Biochemist: The target is a Sel1 repeat family protein from Gammaproteobacteria, with this sequence: MKLSREKIAEKAEEIFFQQSLAEDGDPEAQNILGAKLASGNFVEKDEFGGLYWYCQALKKGYVNAKWNAGSMFLKGDGGVPKNTELAMMLIEEAAEEGDNGASHFLSICYAKGGYGKEVDIESSNFWREKASSGCESQEYGKQIDLESLIDIKLVKPAVKLKSELAEALKE

The starting minibinder has this sequence: SKEQRKIFNENYDKIFDEMMALVHEEGVDPEDIDIEDFKPEGLTDDQKLQIQGSFLNFVKFERDIDNGDF

Modelled complex:
């Protein structure tokens, strides 16, 4: 569905506001900005830049950022090196802290045997139920200094609106 | 907020299961599934982004396990 110029302008303003909040240290805004960059949602896709913002949110213990960053290390796309061991550490902690996506992921690891897990149907059922209930879900948990755990230097990205959307606003 | 997180948790399971059914039962390409088709009322645009992103990652990782690609 094509967006109107007015709707595009609203999204651009929202992105600039979220960027301001993220720069001021708001972990939820940092996680959201990371996700927009990683997916290319209205902005030029930049997975490595998304990881920079997830890293900032992790310093505050933002739980969903553990699932998001962990997923990036499992995939190893966009200049992010694949690192399954680091990914599983982040994802398992997110699941313990109640992240829905991380819990679903662990459930399938135990159901099928993967990523260092042997088939264990009892564990699979446990994590599947935790993912569904939202019980004990936490917004914040253990703080992580991700930069101390990786060999690459994360650099604050430039956030660029996708070119076709930027052109629509000029008119 | 605590109320917004409750809404998120309740919608997550329902919408996730519906999207997974399209993949598993009907063979729909997960990239063709749009969370807006499930009428995710009460969710912010950012929450929808989180659910859709988690869904896409999950399907990829499930397939990687199935194929021995991990």
């Amino acid at each position: 569905m094509k967006l109107s110029r007015e709707k595009i302008a609203e999204k651009a303003e929202e992105i600039f506001f979220q960027q301001s909040l993220a720069e001021d240290g708001d972990p939820e805004a940092q996680n959201i900005l990371g996700a927009k960059l990683a997916s290319g949602n209205f902005v030029e896709k930049d997975e490595f830049g998304g990881l920079y913002w997830y890293c900032q949110a992790l310093k505050k213990g933002y739980v969903n950022a553990k699932w998001n960053a962990g997923s990036m290390f499992l995939k190893g796309d966009g200049g992010v090196p694949k690192n399954t061991e680091l990914a599983m550490m982040l994802i398992e902690e997110a699941a313990e802290e109640g992240d829905n996506g991380a819990s679903h992921f662990l459930s399938i690891c135990y159901a099928k045997g993967g990523y260092g897990k042997e088939v264990d149907i009892e564990s699979s059922n446990f994590w599947r139920e935790k993912a569904s209930s939202g019980c004990e879900s936490q917004e914040y948990g253990k703080q992580i200094d991700l930069e101390s755990l990786i060999d690459i230097k994360l650099v604050k990205p430039a956030v660029k609106l996708k070119s076709e959307l930027a052109e629509a606003l000029k008119e | 907020s605590k109320e917004q997180r409750k809404i998120f948790n309740e919608n997550y399971d329902k919408i996730f299961d519906e999207m997974m059914a399209l993949v598993h039962e009907e063979g729909v390409d997960p990239e063709d599934i749009d969370i807006e088709d499930f009428k995710p009322e009460g969710l912010t645009d950012d929450q929808k982004l989180q659910i859709q992103g988690s869904f896409l990652n999950f399907v990829k990782f499930e397939r990687d396990i199935d194929n021995g690609d991990f």

Structural biologist: The structures and outcomes here all come from computation, not from laboratory measurement.

Biochemist: Asn9, in the binder's first helix, rests against target Gly134. Would Asn9 to His count as an affinity-maturing substitution?

Structural biologist: No, predicted affinity stays flat. His9 hydrogen bonds to target Asn100 and Ser137, but trading the glycine contact for these brings no clear gain. The starting design remains the parent, meaning the best design so far.

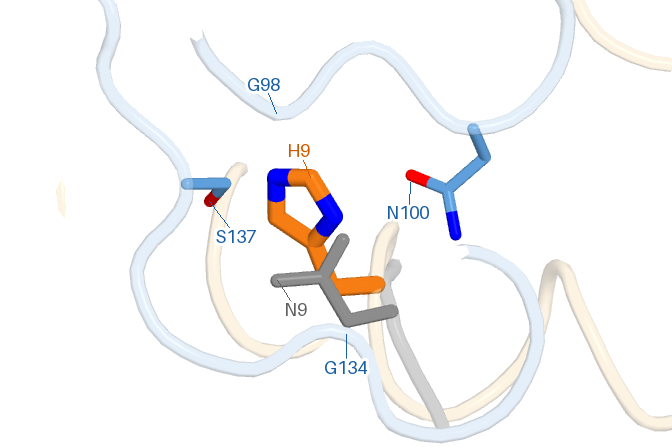
Binder Asn9 to His is shown with the old side chain in gray, the new one in orange, and target residues including Asn100, Gly134 and Ser137 in blue. In every panel, a dashed line is a polar contact in that particular model; the text counts only contacts that most of the models share.

Biochemist: Asp69, in a binder loop, only grazes target Tyr115. True or false: Asp69 to Thr changes binding very little.

Structural biologist: True, as modelled. Thr69 brushes target Lys82 instead. Neither side chain is much involved with the target, which probably explains the result.

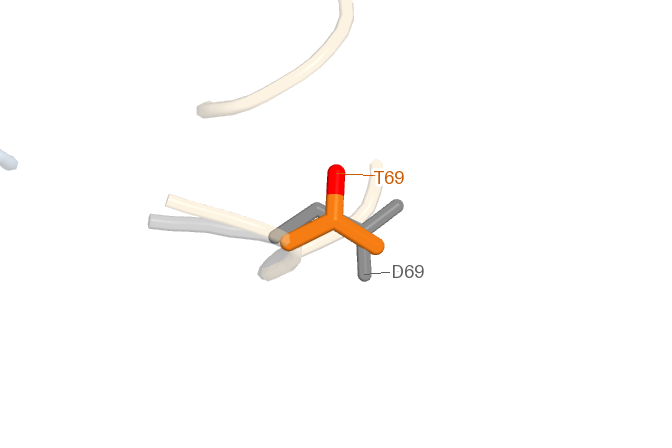
Binder Asp69 to Thr is shown, with no target residue near enough to draw.

Biochemist: Arg5, in the binder's first helix, skims target Ser137, Gln138 and Glu139. Which binds more tightly, the Arg5 to Lys mutant or the parent?

Structural biologist: Neither; they look equivalent in the predictions. Lys5 keeps the positive charge and forms a salt bridge with target Glu139. An ion pair at the edge of an interface competes with water, so it may be worth little.

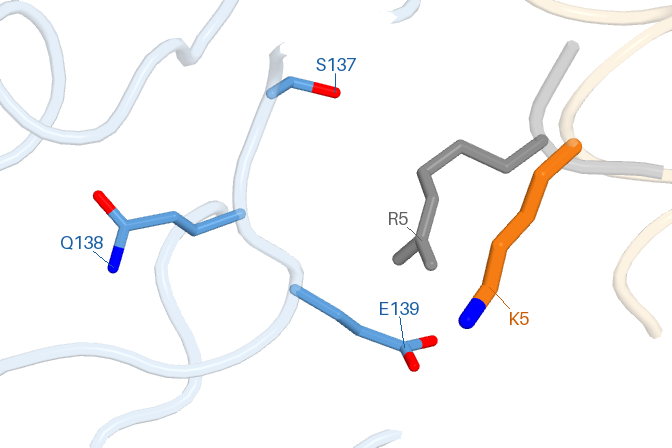
Binder Arg5 to Lys is shown beside target Ser137, Gln138 and Glu139.

Biochemist: Asp46 is in the binder's second helix. On the target, it forms a salt bridge with Lys36, hydrogen bonds to Gln18, touches Ile32 and lies near the similarly charged Glu14. Does Asp46 to Glu damage the interface?

Structural biologist: No, binding is expected to hold. Glu46 keeps the Ile32 contact, loses the salt bridge and hydrogen bond, and lies against another target acid, Glu28. That suggests those polar links are not essential.

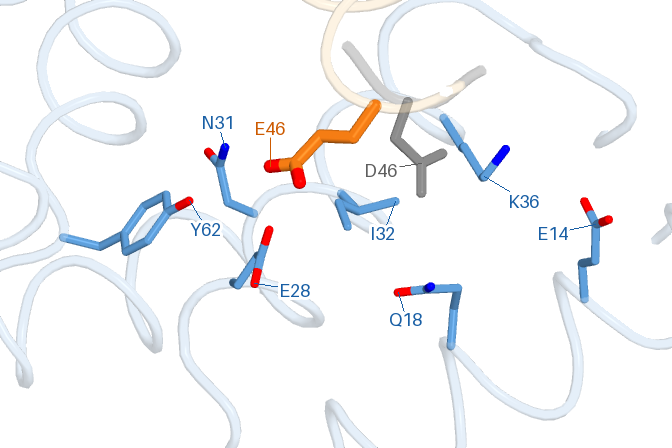
Binder Asp46 to Glu is shown among target Glu14, Gln18, Glu28, Ile32 and Lys36.

Biochemist: Back at binder Asn9, against target Gly134, would Asn9 to Thr mature affinity?

Structural biologist: No, computed affinity is about the same. Thr9 sits against target Ser133 and Gly134. Like histidine, it is accepted without benefit, so this position seems tolerant.

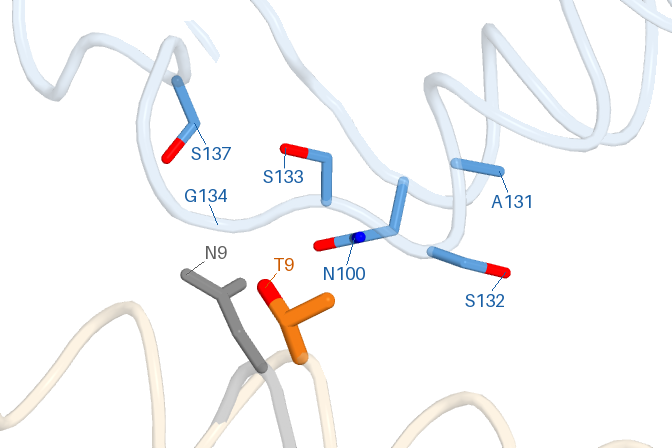
Binder Asn9 to Thr is shown near target Asn100, Ser133 and Gly134.

Biochemist: Ile65, in the binder's second helix, nestles among target Ile108, Cys109, Lys112 and Tyr115. True or false: Ile65 to Ala makes little difference to binding.

Structural biologist: False; predicted binding deteriorates sharply, and the parent stays. Ala65 hardly reaches target Ile108 and Lys112. Elsewhere, binder Asp13 and Glu62 lose their salt bridges to target Arg128 and Lys112, respectively. A lone methyl group probably cannot cover this largely nonpolar patch, and new contacts from binder Phe70 do not make up the loss.

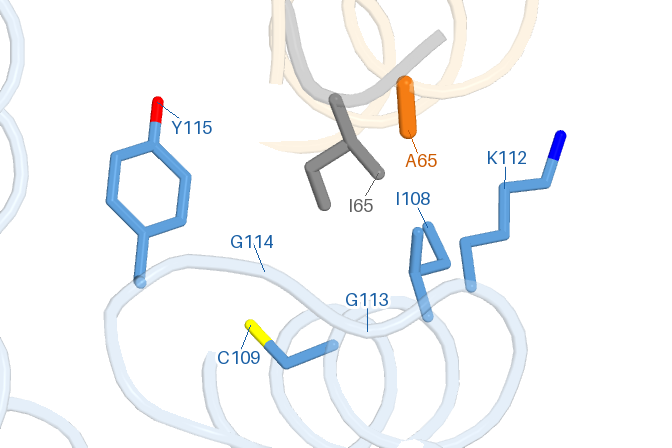
Binder Ile65 to Ala is shown with target Ile108, Cys109, Lys112 and Tyr115.

Biochemist: Tyr12, in the binder's first helix, lies against target Asn100 and His104 and hydrogen bonds to the backbone of target Gly101. Which binds more tightly, the Tyr12 to Ser mutant or the parent?

Structural biologist: Neither has a predicted advantage. Ser12 hydrogen bonds to target Asn100, while binder Gln50 gains hydrogen bonds to target Asn31 and Asn68. Either the ring contributes little or the new contacts compensate for it.

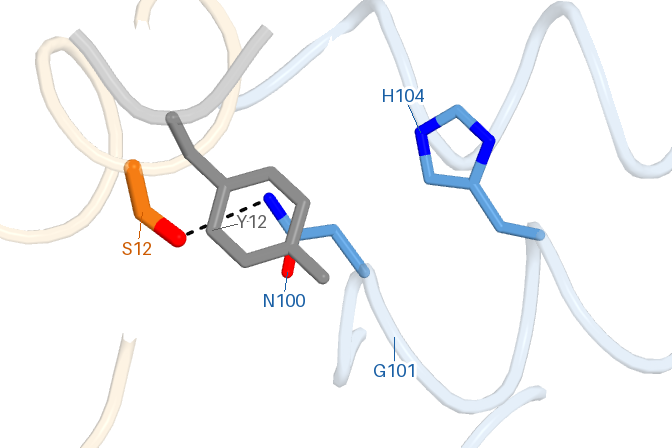
Binder Tyr12 to Ser is shown beside target Asn100, Gly101 and His104.

Biochemist: Phe61, in the binder's second helix, contacts target Trp67, Ser71, Leu74, Lys75 and Phe105. Can you tell me whether Phe61 to Asn damages the interface?

Structural biologist: Yes, binding is predicted to suffer, so the substitution is dropped. Asn61 hydrogen bonds to target Ser71 and still touches Leu74 and Phe105, but loses Trp67 and Lys75. Binder Asn57 also loses its hydrogen bond to that lysine. A small polar amide is probably a poor replacement for a ring in such hydrophobic surroundings.

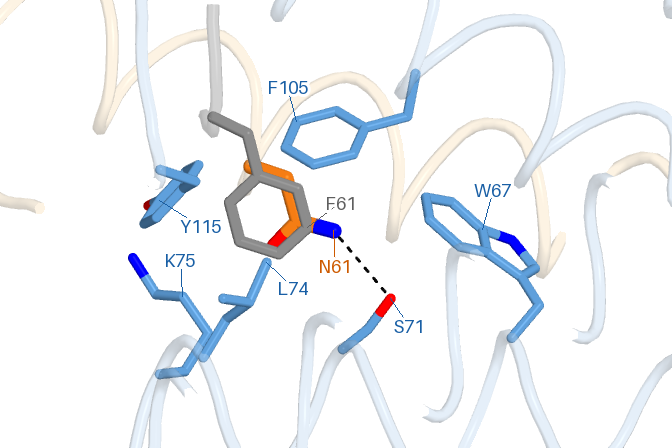
Binder Phe61 to Asn is shown among target Trp67, Ser71, Leu74, Lys75 and Phe105.

Biochemist: Ser54, in the same binder helix, hydrogen bonds to target Trp67. Would Ser54 to Asp be an affinity-maturing substitution?

Structural biologist: Yes, it is predicted to mature affinity, and this mutant becomes the parent. Asp54 keeps the hydrogen bond and also presses against the tryptophan. Elsewhere, binder Asp13 gains a hydrogen bond to target His104, and binder Gln50 one to target Asn68. The carboxylate may be a better acceptor for the indole NH than the shorter serine is.

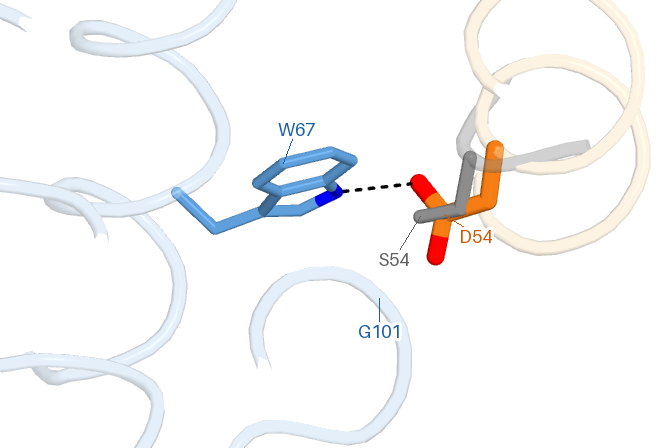
Binder Ser54 to Asp is shown with target Trp67 and Gly101.

Biochemist: In this parent, Asp13 of the binder's first helix hydrogen bonds to target His104 and to the backbone of target Ser132, which it also leans on. True or false: Asp13 to Leu changes binding very little.

Structural biologist: False; modelled binding improves, and Leu13 joins Asp54 in the parent. The leucine fits against target His104, Arg128, Ala131 and Ser132, and binder Phe8 now meets target Asn100. Although the site looks polar, the histidine ring, arginine stem and alanine offer surfaces that leucine can probably cover without the cost of stripping water from a charge.

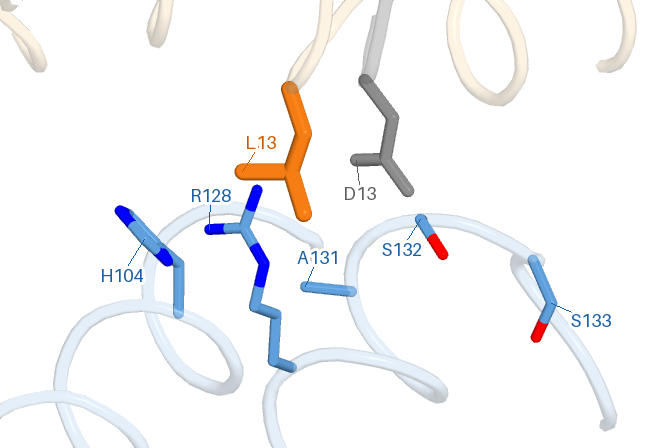
Binder Asp13 to Leu is shown among target His104, Arg128, Ala131 and Ser132.

Biochemist: Binder Asn9 now hydrogen bonds to target Asn100 as well as touching Gly134. Compare the Asn9 to Asp mutant with the parent: which binds more tightly?

Structural biologist: Neither; the predictions put them level. Asp9 keeps both contacts, as its similar shape would suggest, and the added charge seems to matter little.

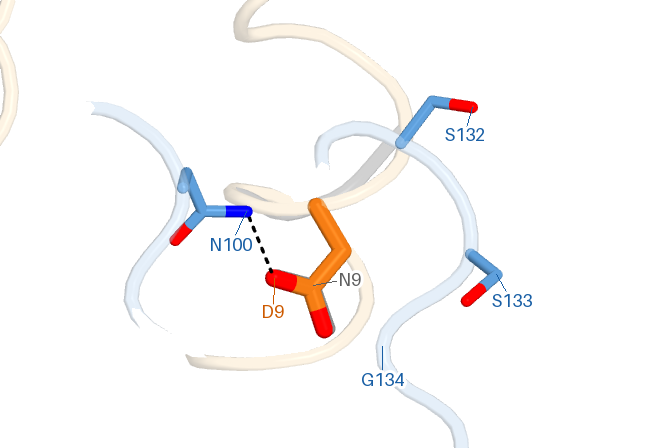
Binder Asn9 to Asp is shown near target Asn100 and Gly134.

Biochemist: Phe16, in the binder's first helix, rests on target His104. Does Phe16 to Ile harm the interface?

Structural biologist: No, it is predicted to benefit binding, and Ile16 is carried forward with Leu13 and Asp54. The isoleucine only grazes His104, while binder Phe58 gains a contact with target Gly101. The smaller side chain may let its neighbors settle better, but the contacts do not clearly explain the gain.

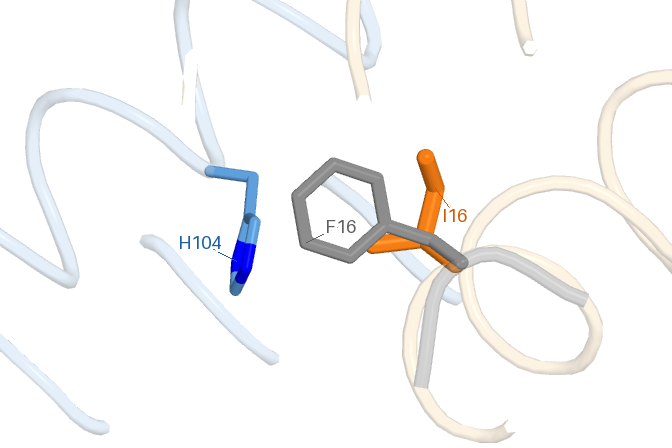
Binder Phe16 to Ile is shown beside target His104.

Biochemist: Asp66, in the binder's second helix, forms a salt bridge with target Lys112. Would Asp66 to Asn mature affinity?

Structural biologist: No, modelled affinity stays flat. Neutral Asn66 gives up the salt bridge and scarcely meets the lysine, so this ion pair appears dispensable.

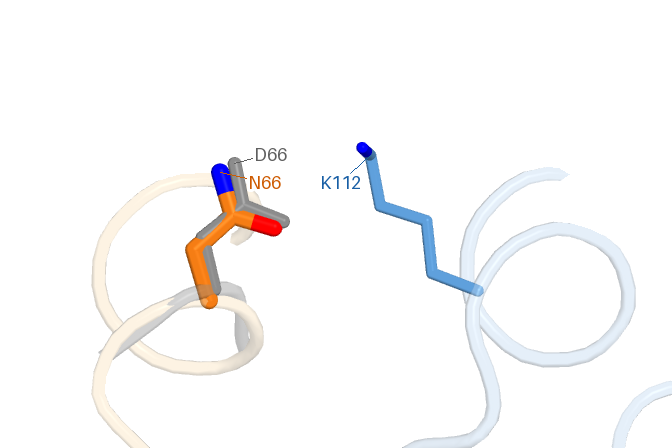
Binder Asp66 to Asn is shown with target Lys112.

Biochemist: The binder's loop residue Asp69 now lies just within reach of target Lys82. True or false: Asp69 to Glu leaves binding much as it is.

Structural biologist: True, according to the prediction. Glu69 makes the same glancing contact, so the extra length apparently adds nothing useful.

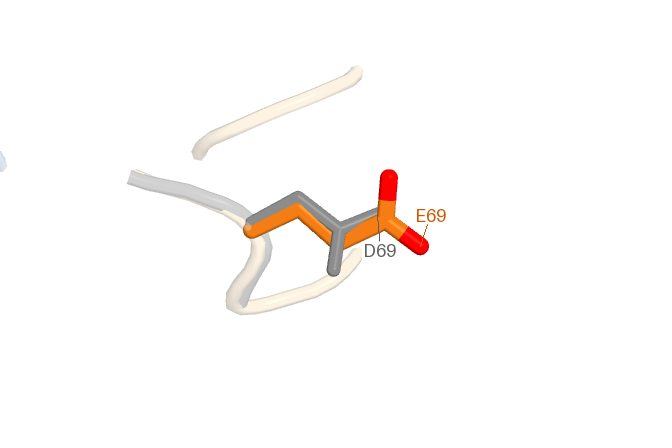
Binder Asp69 to Glu is shown, with no target residue close enough to appear.

Biochemist: Phe70, in that same binder loop, lies against target Gly114 and Tyr115. Which is the tighter binder, the Phe70 to Gln mutant or the parent?

Structural biologist: Neither, as computed. Gln70 touches the same residues and adds a hydrogen bond to the backbone of target Tyr115. An aromatic ring seems unnecessary here.

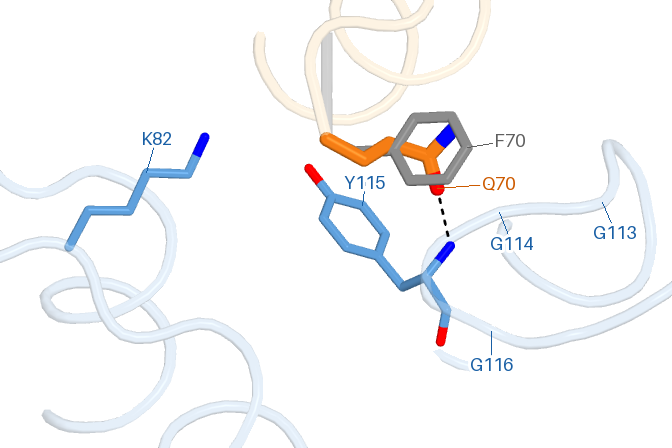
Binder Phe70 to Gln is shown near target Lys82, Gly114 and Tyr115.

Biochemist: Leu49, in the binder's second helix, contacts target Ala35, Lys36 and Asn41. Can you tell me whether Leu49 to Ile damages the interface?

Structural biologist: It is not expected to; predicted binding holds. Ile49 loses target Ala35 but keeps Lys36 and Asn41. Similar hydrophobic bulk probably suffices despite the different branching.

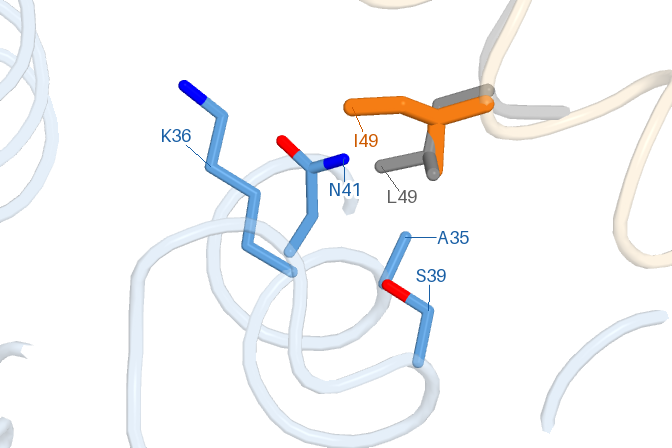
Binder Leu49 to Ile is shown among target Ala35, Lys36, Ser39 and Asn41.

Biochemist: Binder Asp54 sits against target Trp67 and hydrogen bonds to it. Would Asp54 to Met count as affinity-maturing?

Structural biologist: No, it erodes predicted affinity, so Asp54 stays. Met54 loses both interactions with the tryptophan and touches target Gly101 instead. Binder Asn9, Tyr12 and Leu13 also lose contacts, though others form. Serine and aspartate both hydrogen bond to Trp67, which suggests that this spot needs a good acceptor more than nonpolar bulk.

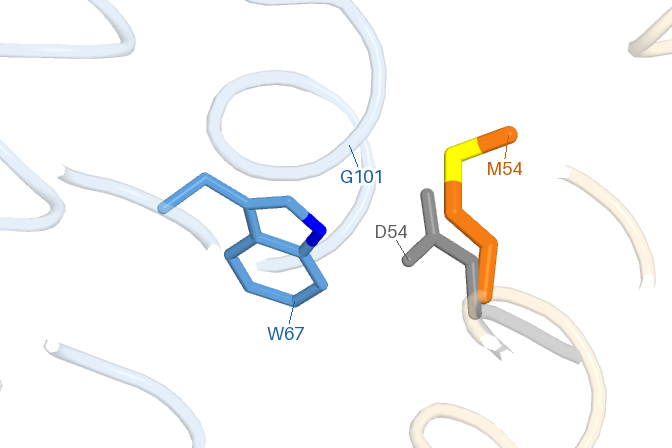
Binder Asp54 to Met is shown with target Trp67 and Gly101.

Biochemist: Binder Asp66 still pairs with target Lys112. True or false: Asp66 to Glu changes binding very little.

Structural biologist: True, in the prediction. Glu66 preserves the salt bridge. Since asparagine does about as well without it, neither length nor charge seems decisive here.

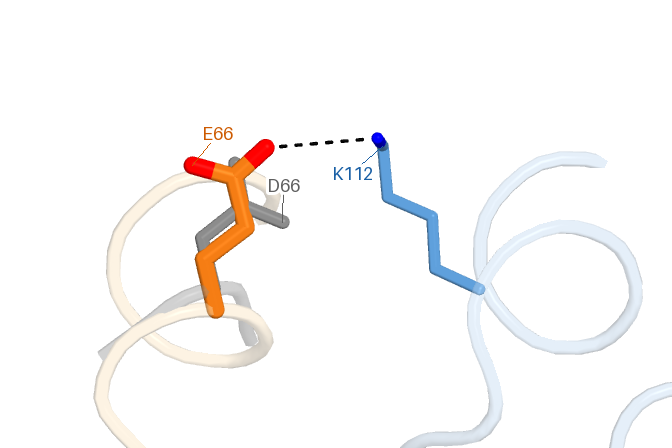
Binder Asp66 to Glu is shown beside target Lys112.

Biochemist: Which design comes out best overall?

Structural biologist: The one combining Ser54 to Asp, Asp13 to Leu and Phe16 to Ile. It is predicted to bind far better than the starting design, and its interface is modelled with confidence. Its sequence is: SKEQRKIFNENYLKIIDEMMALVHEEGVDPEDIDIEDFKPEGLTDDQKLQIQGDFLNFVKFERDIDNGDF

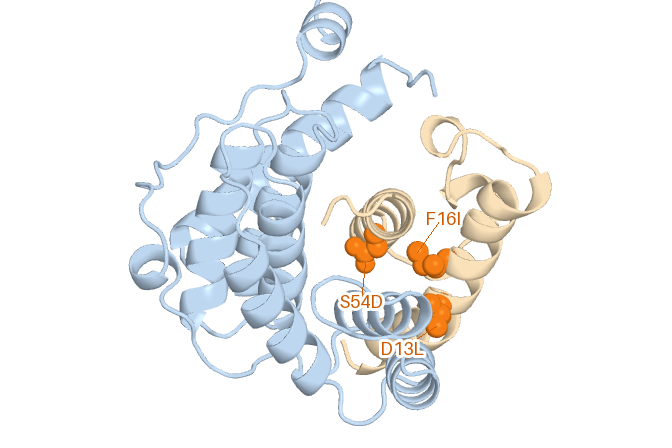
The whole final complex is shown with the target in pale blue, the binder in pale orange, and the side chains that differ from the start as orange spheres.

Biochemist: So what does this target want from a binder?

Structural biologist: The predictions favor substantial hydrophobic side chains on the binder's second helix: Phe61 against target Leu74 and Phe105, and Ile65 against target Lys112 and Tyr115. Binder Phe58 also lies against target Trp67, Phe105 and Ile108, though no mutant tests its importance. At binder position 54, they favor a hydrogen bond acceptor for target Trp67, with aspartate ahead of both serine and methionine. On the binder's first helix, they prefer leucine to aspartate at position 13, facing target His104 and Arg128, and isoleucine to phenylalanine at position 16, for less clear reasons.

Binder positions 5, 9, 12, 46, 49, 66, 69 and 70 tolerate the individual substitutions tried, and an extra hydrogen bond or salt bridge there brings no clear predicted gain. The changes to avoid, as modelled, are shrinking binder Ile65 to alanine above all, replacing Phe61 with a small polar residue, and trading the acceptor at position 54 for nonpolar bulk.